Biochemist: A lone tryptophan sits among the strands and loops of this site. The target is a Pseudonocardia protein with an (S)-ureidoglycine aminohydrolase cupin domain, and the binder is a nanobody, numbered sequentially along its chain.

Target: MSQLLGNAFSAELDWKPKTPTLRTGARYLDSLTADTAVDVWGAEVGEYEGVTADEIFVVLEGKAEVTFHRTGETIVIGPGDIVRLFAGDTDTWRTIETIRKVSFYVPPVESGS

Starting nanobody: QVQLQESGGGLVQAGGSLRLSCAASGSIRGVLIYGWYRQAPGKQRELVAAINSIGLTSYANSVKGRFTISRDNAANTVYLQMNSLKPEDTAVYYCNVLALLEDGDPQSYWGQGTQVTVSS

Structural biologist: Every structure and binding outcome here is a computed prediction, not an assay measurement. At the start, the binder's CDR3 lies against target Lys18, Tyr28, Tyr105 and that tryptophan, Trp41. CDR2 covers the target's Leu32 to Asp35 loop, and the framework meets its tail around Pro108. Each variant is compared with its parent, the best design so far.

Biochemist: Do I54K and Q107G leave binding unchanged?

Structural biologist: No, predicted binding goes up, and this becomes the parent. Binder residue 54 only grazes target Asp30 either way. In CDR3, Gln107 gives up its packing on target Val51, while binder Tyr109 takes that over and Ser108 forms a backbone hydrogen bond with target Thr52. Glycine may let the loop settle closer, though neither substitution is tested alone.

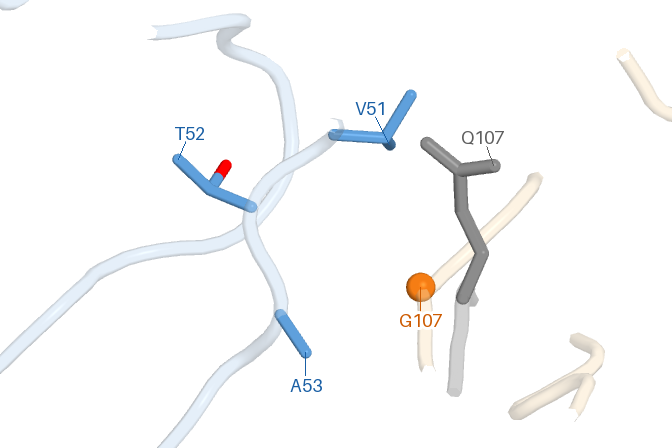
Q107G beside target Val51, Thr52 and Ala53, with the old side chain gray, the new orange and the target blue. Dashes in these pictures mark polar contacts in a single prediction; only those that persist from model to model count as bonds in the text.

Biochemist: Is L100M a downgrade from the parent?

Structural biologist: No, a predicted upgrade, and it is kept. Leu100 in CDR3 has no stable contact in the parent, and methionine just brushes target Ala26. Binder Ile33 gains packing on target Ala37, and binder Asp105 on target Lys18, so the flexible side chain may help indirectly.

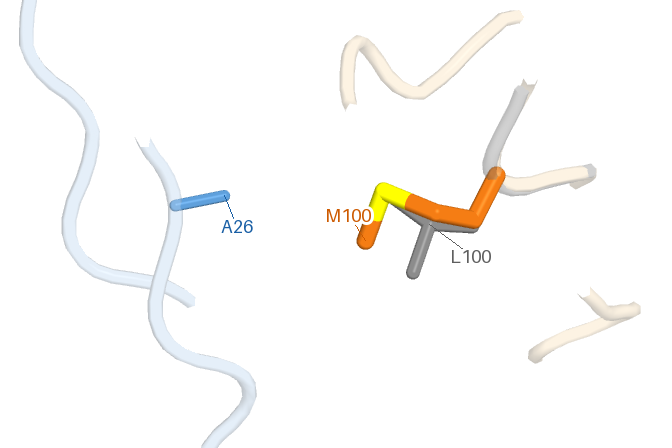
L100M near target Ala26.

Biochemist: Does S108R make a better binder?

Structural biologist: No, a poorer one in the prediction. Arginine forms a salt bridge with target Asp54, packs on Ala87 and Pro108, and bonds to the Val106 backbone. But serine's backbone bond to target Thr52 goes, along with packing elsewhere, and those losses apparently outweigh the gains.

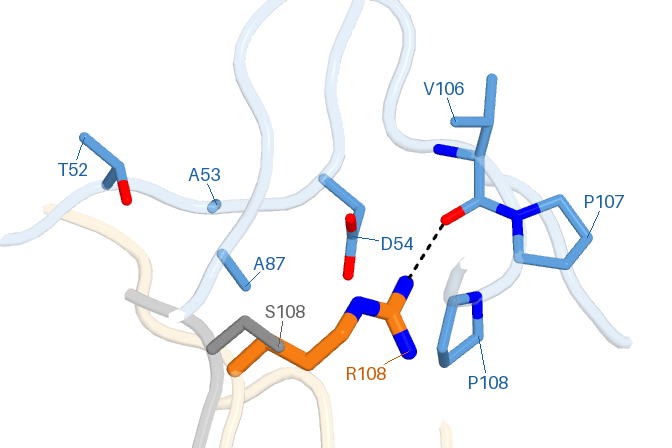
S108R among target Thr52, Asp54, Ala87 and Pro108.

Biochemist: Do S53D, D105Y and P106L favour binding or disfavour it?

Structural biologist: They strongly disfavour it in the model. Binder Asp53 gains hydrogen bonds to target Tyr28 and Ser31, and Leu106 adds packing on target Asp39. The new tyrosine packs on target Trp41 but gives up aspartate's salt bridge to Lys18 and hydrogen bonds to Thr24 and Trp41. I suspect that lost polar network.

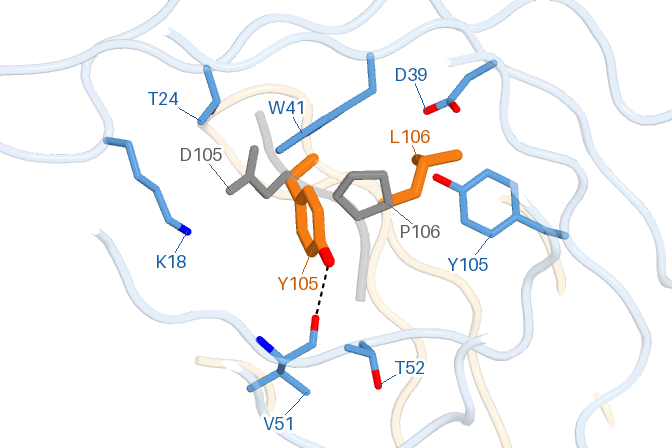
D105Y and P106L with target Lys18, Asp39, Trp41 and Tyr105.

Biochemist: Does binding stay the same with S108L?

Structural biologist: No, predicted binding falls sharply. Leucine packs on target Ala53, Ala87 and Pro108, but the backbone bond to Thr52 disappears. Unlike arginine, it offers no polar bond in exchange, which may explain the larger drop.

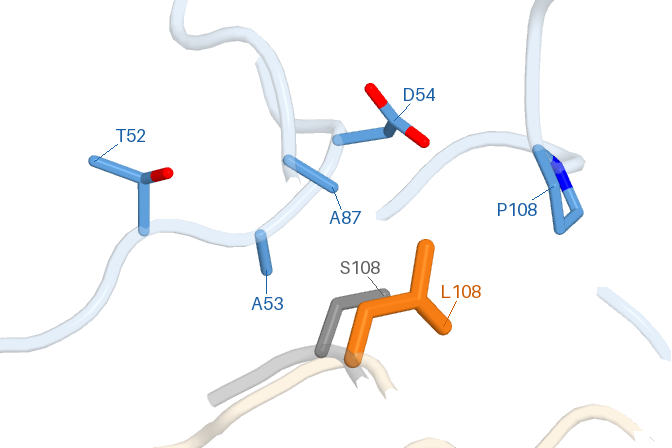
S108L near target Thr52, Ala53, Ala87 and Pro108.

Biochemist: Should R29S count as a downgrade?

Structural biologist: No, essentially a lateral move in the prediction, so the parent stays. Arg29 in CDR1 packs on target Lys16, putting like charges together. Serine loses both the packing and the repulsion, which may cancel out.

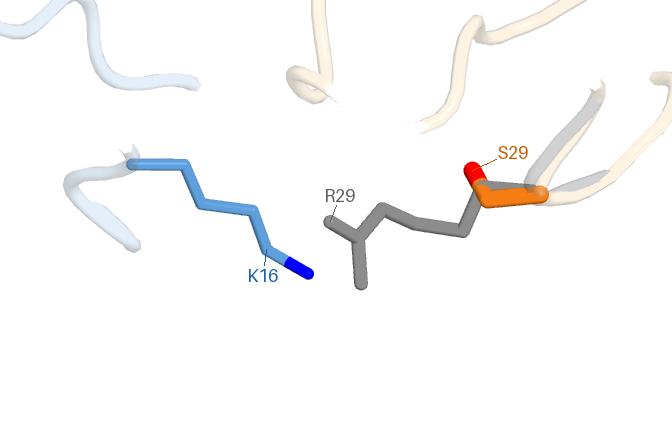
R29S near target Lys16.

Biochemist: Is the variant with S53G and S108V a better binder?

Structural biologist: No, it is predicted to be far poorer. Binder residue 53 hardly reaches target Tyr28 either way. Valine packs on target Ala53 and Ala87 but loses the Thr52 bond, echoing leucine, although the glycine could contribute too.

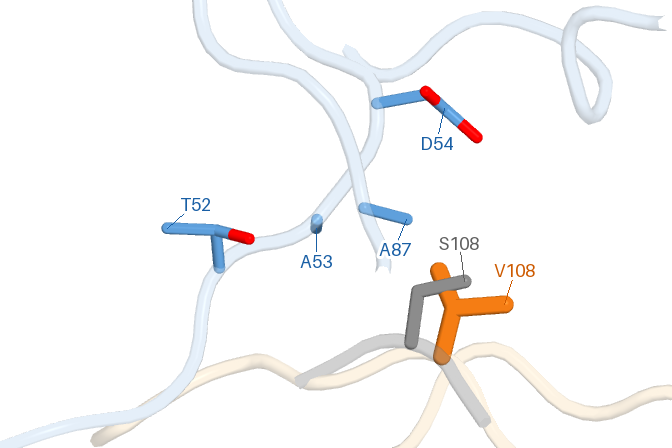
S108V near target Thr52, Ala53 and Ala87.

Biochemist: Do L32V, L56Y and T57K help or hinder?

Structural biologist: They greatly hinder predicted binding. Binder Val32 still packs on target Tyr28. In CDR2, Tyr56 adds target Ala34 to leucine's contacts, and Lys57, like threonine, only skims that alanine. Binder Ile33 loses target Ala37, but these contacts don't explain so large a drop.

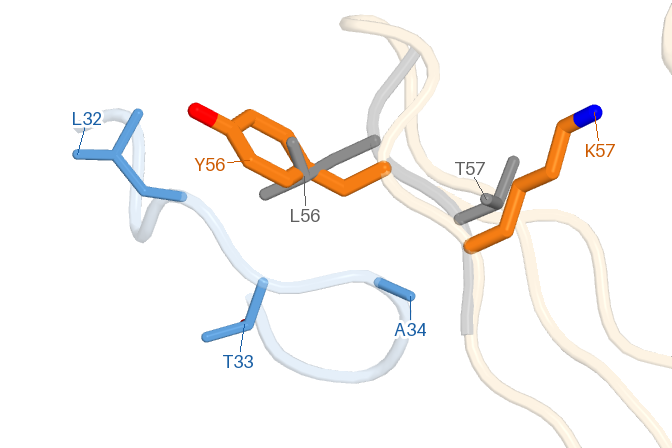
L56Y and T57K by target Leu32, Thr33 and Ala34.

Biochemist: Is binding unchanged by S58K, P106I and S108R?

Structural biologist: No, it is predicted to rise, and all three carry forward. In CDR2, Lys58 turns serine's glancing contact with target Asp35 into a salt bridge. Ile106 keeps proline's packing on target Tyr105, and Arg108 again trades target Thr52 for Asp54 and the Val106 backbone. S108R alone does worse, so one or both companions seem to make the difference.

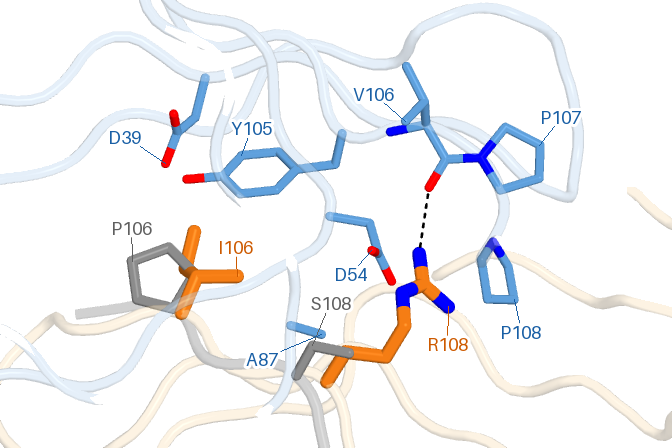
S108R and P106I with target Asp54, Ala87, Tyr105 and Val106.

Biochemist: Are L98G and D105Y a step down?

Structural biologist: Yes, a large predicted one. The model cannot place this binder with confidence, so I can't describe new contacts. The pair removes the leucine that packs on target Tyr105 and the aspartate that pairs with target Lys18, and either loss could matter.

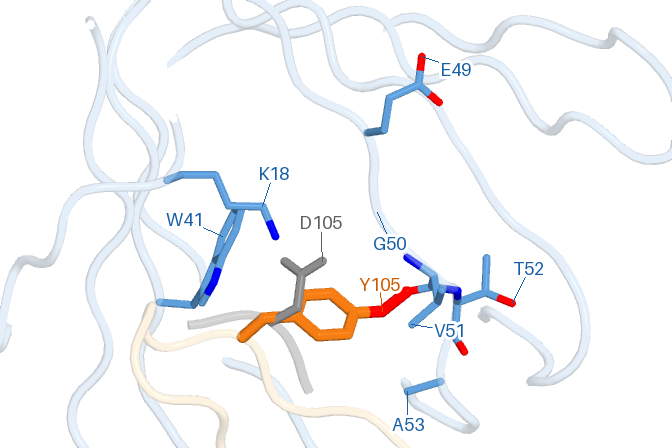
D105Y with target Lys18, Trp41 and Val51.

Biochemist: Do I51P, L56F and R108G give a better binder?

Structural biologist: No, a poorer one by prediction. Binder Pro51 stays at the fringe of target Ala34, and Phe56 loses leucine's packing on target Leu32 and Thr33. Gly108 restores the bond to target Thr52 but forfeits the Asp54 salt bridge. The pose also shifts, adding framework contacts with the target's tail, so blame is hard to assign.

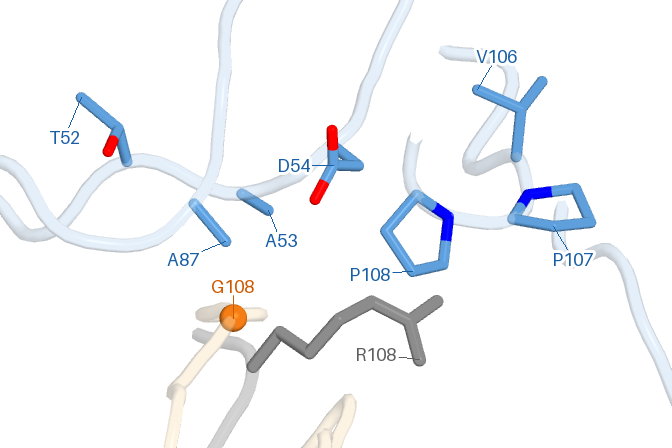
R108G near target Thr52, Asp54 and Val106.

Biochemist: Which way do K54D, N96Y and D105E push binding?

Structural biologist: Far down, in the model. Binder Tyr96 gains packing on target Pro108, and Glu105 keeps the salt bridge to target Lys18 but loses the bond to the Val51 backbone. Swapping lysine for aspartate puts like charge beside target Asp30, and binder Asn52 loses its bonds to that loop. Repulsion is a plausible cause.

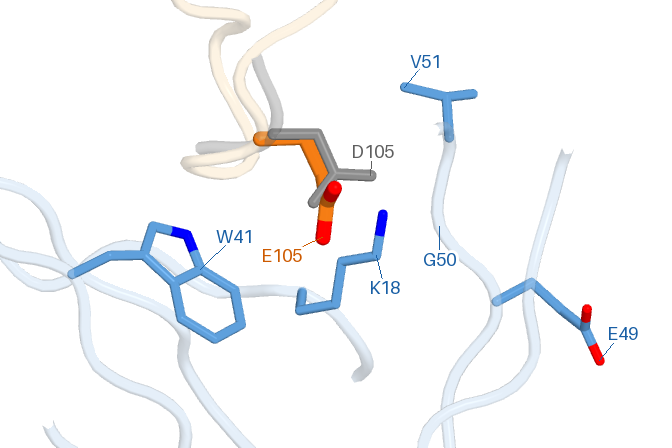
D105E with target Lys18, Trp41 and Val51.

Biochemist: Do I51T, S53F and N96D leave binding as it is?

Structural biologist: No, predicted binding goes down. Binder residues 51 and 96 remain marginal. Phe53 packs on target Tyr28, but binder Leu32 loses that ring, and Asn52 loses its bonds to target Asp30 and Thr33. The bulky newcomer may displace useful contacts.

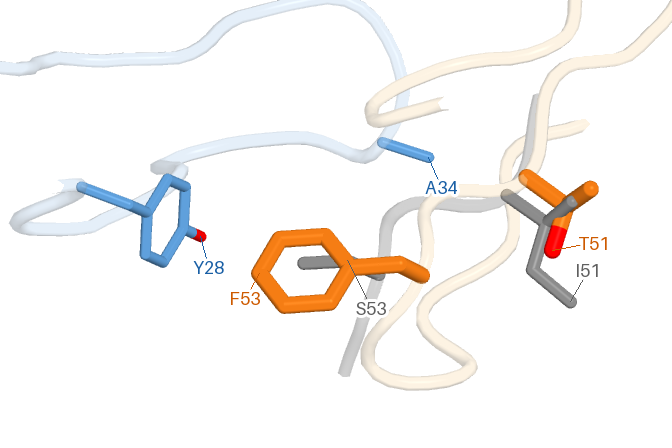
S53F and I51T near target Tyr28 and Ala34.

Biochemist: Are A50P, N96T and I106L a downgrade?

Structural biologist: Yes, a predicted downgrade. Binder Pro50 packs on target Ala34 and Asp35 as alanine does, Thr96 makes no lasting contact, and Leu106 adds target Tyr28. Meanwhile binder Arg108 loses its salt bridge and its bond to target Val106, perhaps because CDR3 sits differently.

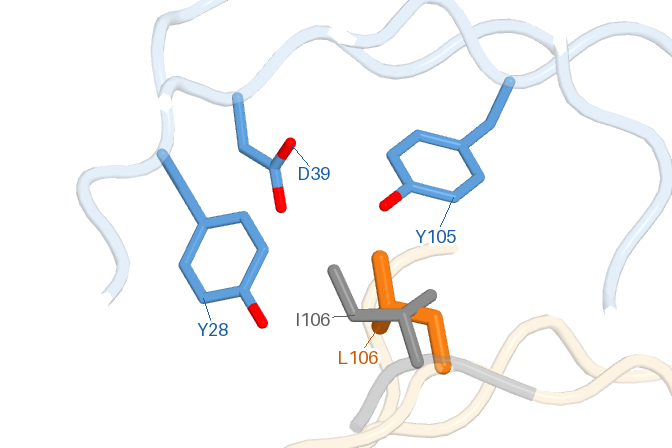
I106L with target Tyr28, Asp39 and Tyr105.

Biochemist: Is the L56S, G107R and R108Q variant the better binder?

Structural biologist: No, it is modelled as poorer. Binder Ser56 gives up leucine's packing, Arg107 packs on target Val51 but brings positive charge near Lys18, and Gln108 bonds to the backbone of target Asp54 without a salt bridge. Any of these could cost.

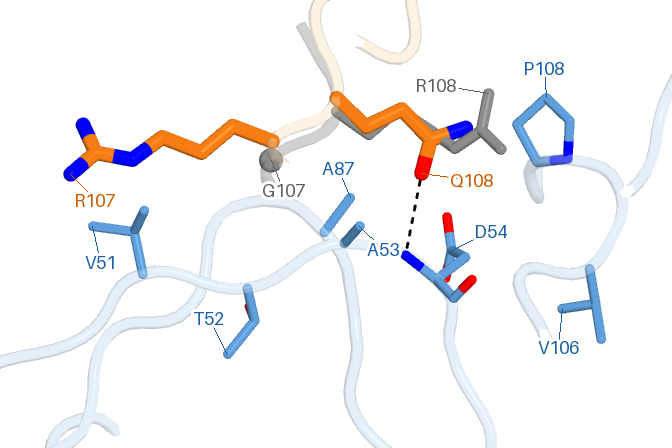
R108Q and G107R near target Val51, Asp54 and Ala87.

Biochemist: Do L32I and N96D favour binding or disfavour it?

Structural biologist: The prediction is that they disfavour it. Binder Ile32 packs on target Tyr28 as leucine does, and Asp96 loses only asparagine's faint touch on target Pro108. The contacts offer no clear reason.

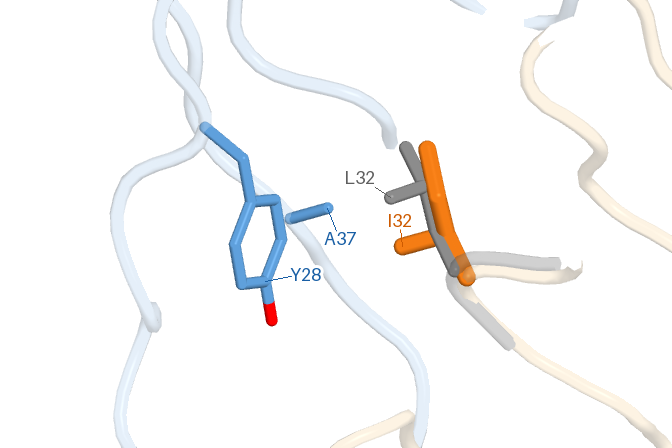
L32I near target Tyr28 and Ala37.

Biochemist: Does binding hold level with N52R, S53R and D103E?

Structural biologist: No, predicted binding drops steeply. Binder Arg52 pairs with target Asp30 but loses asparagine's bond to the Thr33 backbone, and Arg53 adds little. Glu103 loses the salt bridge to target Lys18 and a backbone bond to Thr24. The shorter originals seem to fit better.

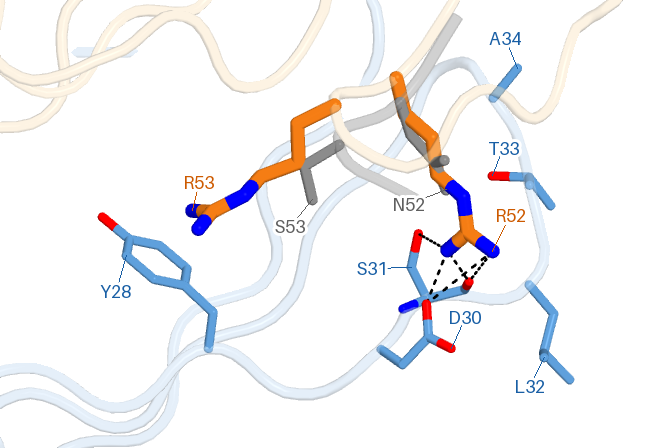
N52R and S53R by target Tyr28, Asp30, Ser31 and Thr33.

Biochemist: Should R29S, L32I and G104L be considered a downgrade?

Structural biologist: No, a predicted upgrade, and they are kept. Binder Ser29 lets go of target Lys16, and Ile32 stays on target Tyr28. Where glycine hardly meets target Trp41, Leu104 packs on Asp14 and Lys16, while binder Met100 gains target Tyr28 and Leu101 gains Val51. The leucine is a likely contributor, but it is not tested alone.

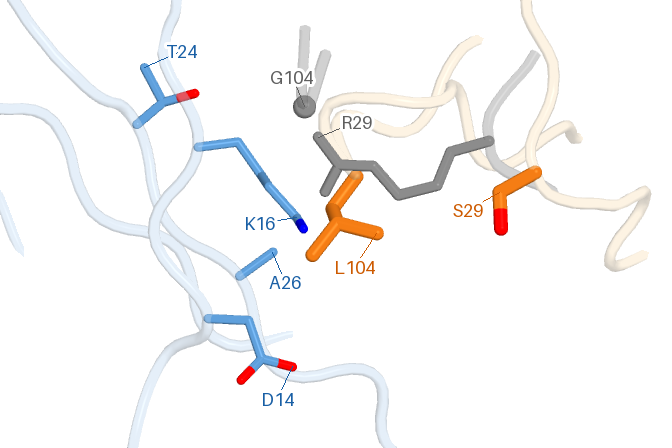
G104L and R29S near target Asp14 and Lys16.

Biochemist: Which design is best overall?

Structural biologist: That last variant. It is predicted to bind far better than the start, with a confidently modelled interface. It carries R29S, L32I, I54K, S58K, L100M, G104L, P106I, Q107G and S108R.

Final nanobody: QVQLQESGGGLVQAGGSLRLSCAASGSISGVIIYGWYRQAPGKQRELVAAINSKGLTKYANSVKGRFTISRDNAANTVYLQMNSLKPEDTAVYYCNVLAMLEDLDIGRYWGQGTQVTVSS

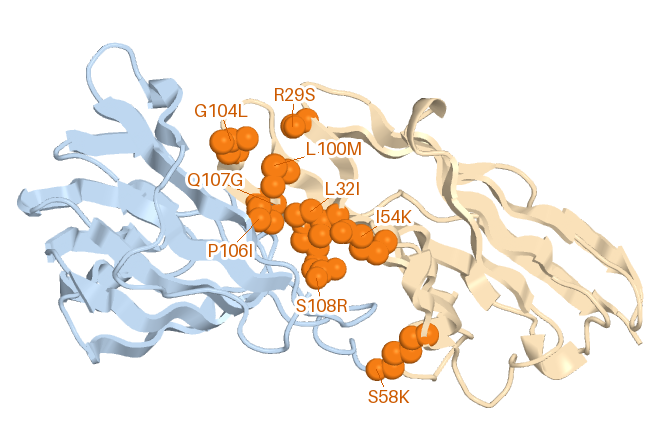
The final complex, with the target pale blue, the binder pale orange and the changed side chains as orange spheres.

Biochemist: So what does this target want?

Structural biologist: The predictions favour complementary charges around hydrophobic packing. Binder Asp103 and Asp105 pair with target Lys18, Lys58 with target Asp35, and Arg108 with target Asp54, though that arginine succeeds only in combination. Nonpolar side chains at binder 32 and 100 cover target Tyr28, those at 98 and 106 cover Tyr105, and leucine at 104 rests on Asp14 and Lys16. Binder Asn52 and Leu56 hold the target's Thr33 loop, glycine suits 107, and framework Tyr37 and Trp110 pack on target Pro108.

The predictions argue against leucine at binder 108. More tentatively, since these changes come in groups, they disfavour valine there, replacing Asp105, Asn52 or Leu56, and placing like charges beside target Asp30 or Lys18. Extra contacts often fail to raise predicted binding when existing polar bonds are lost.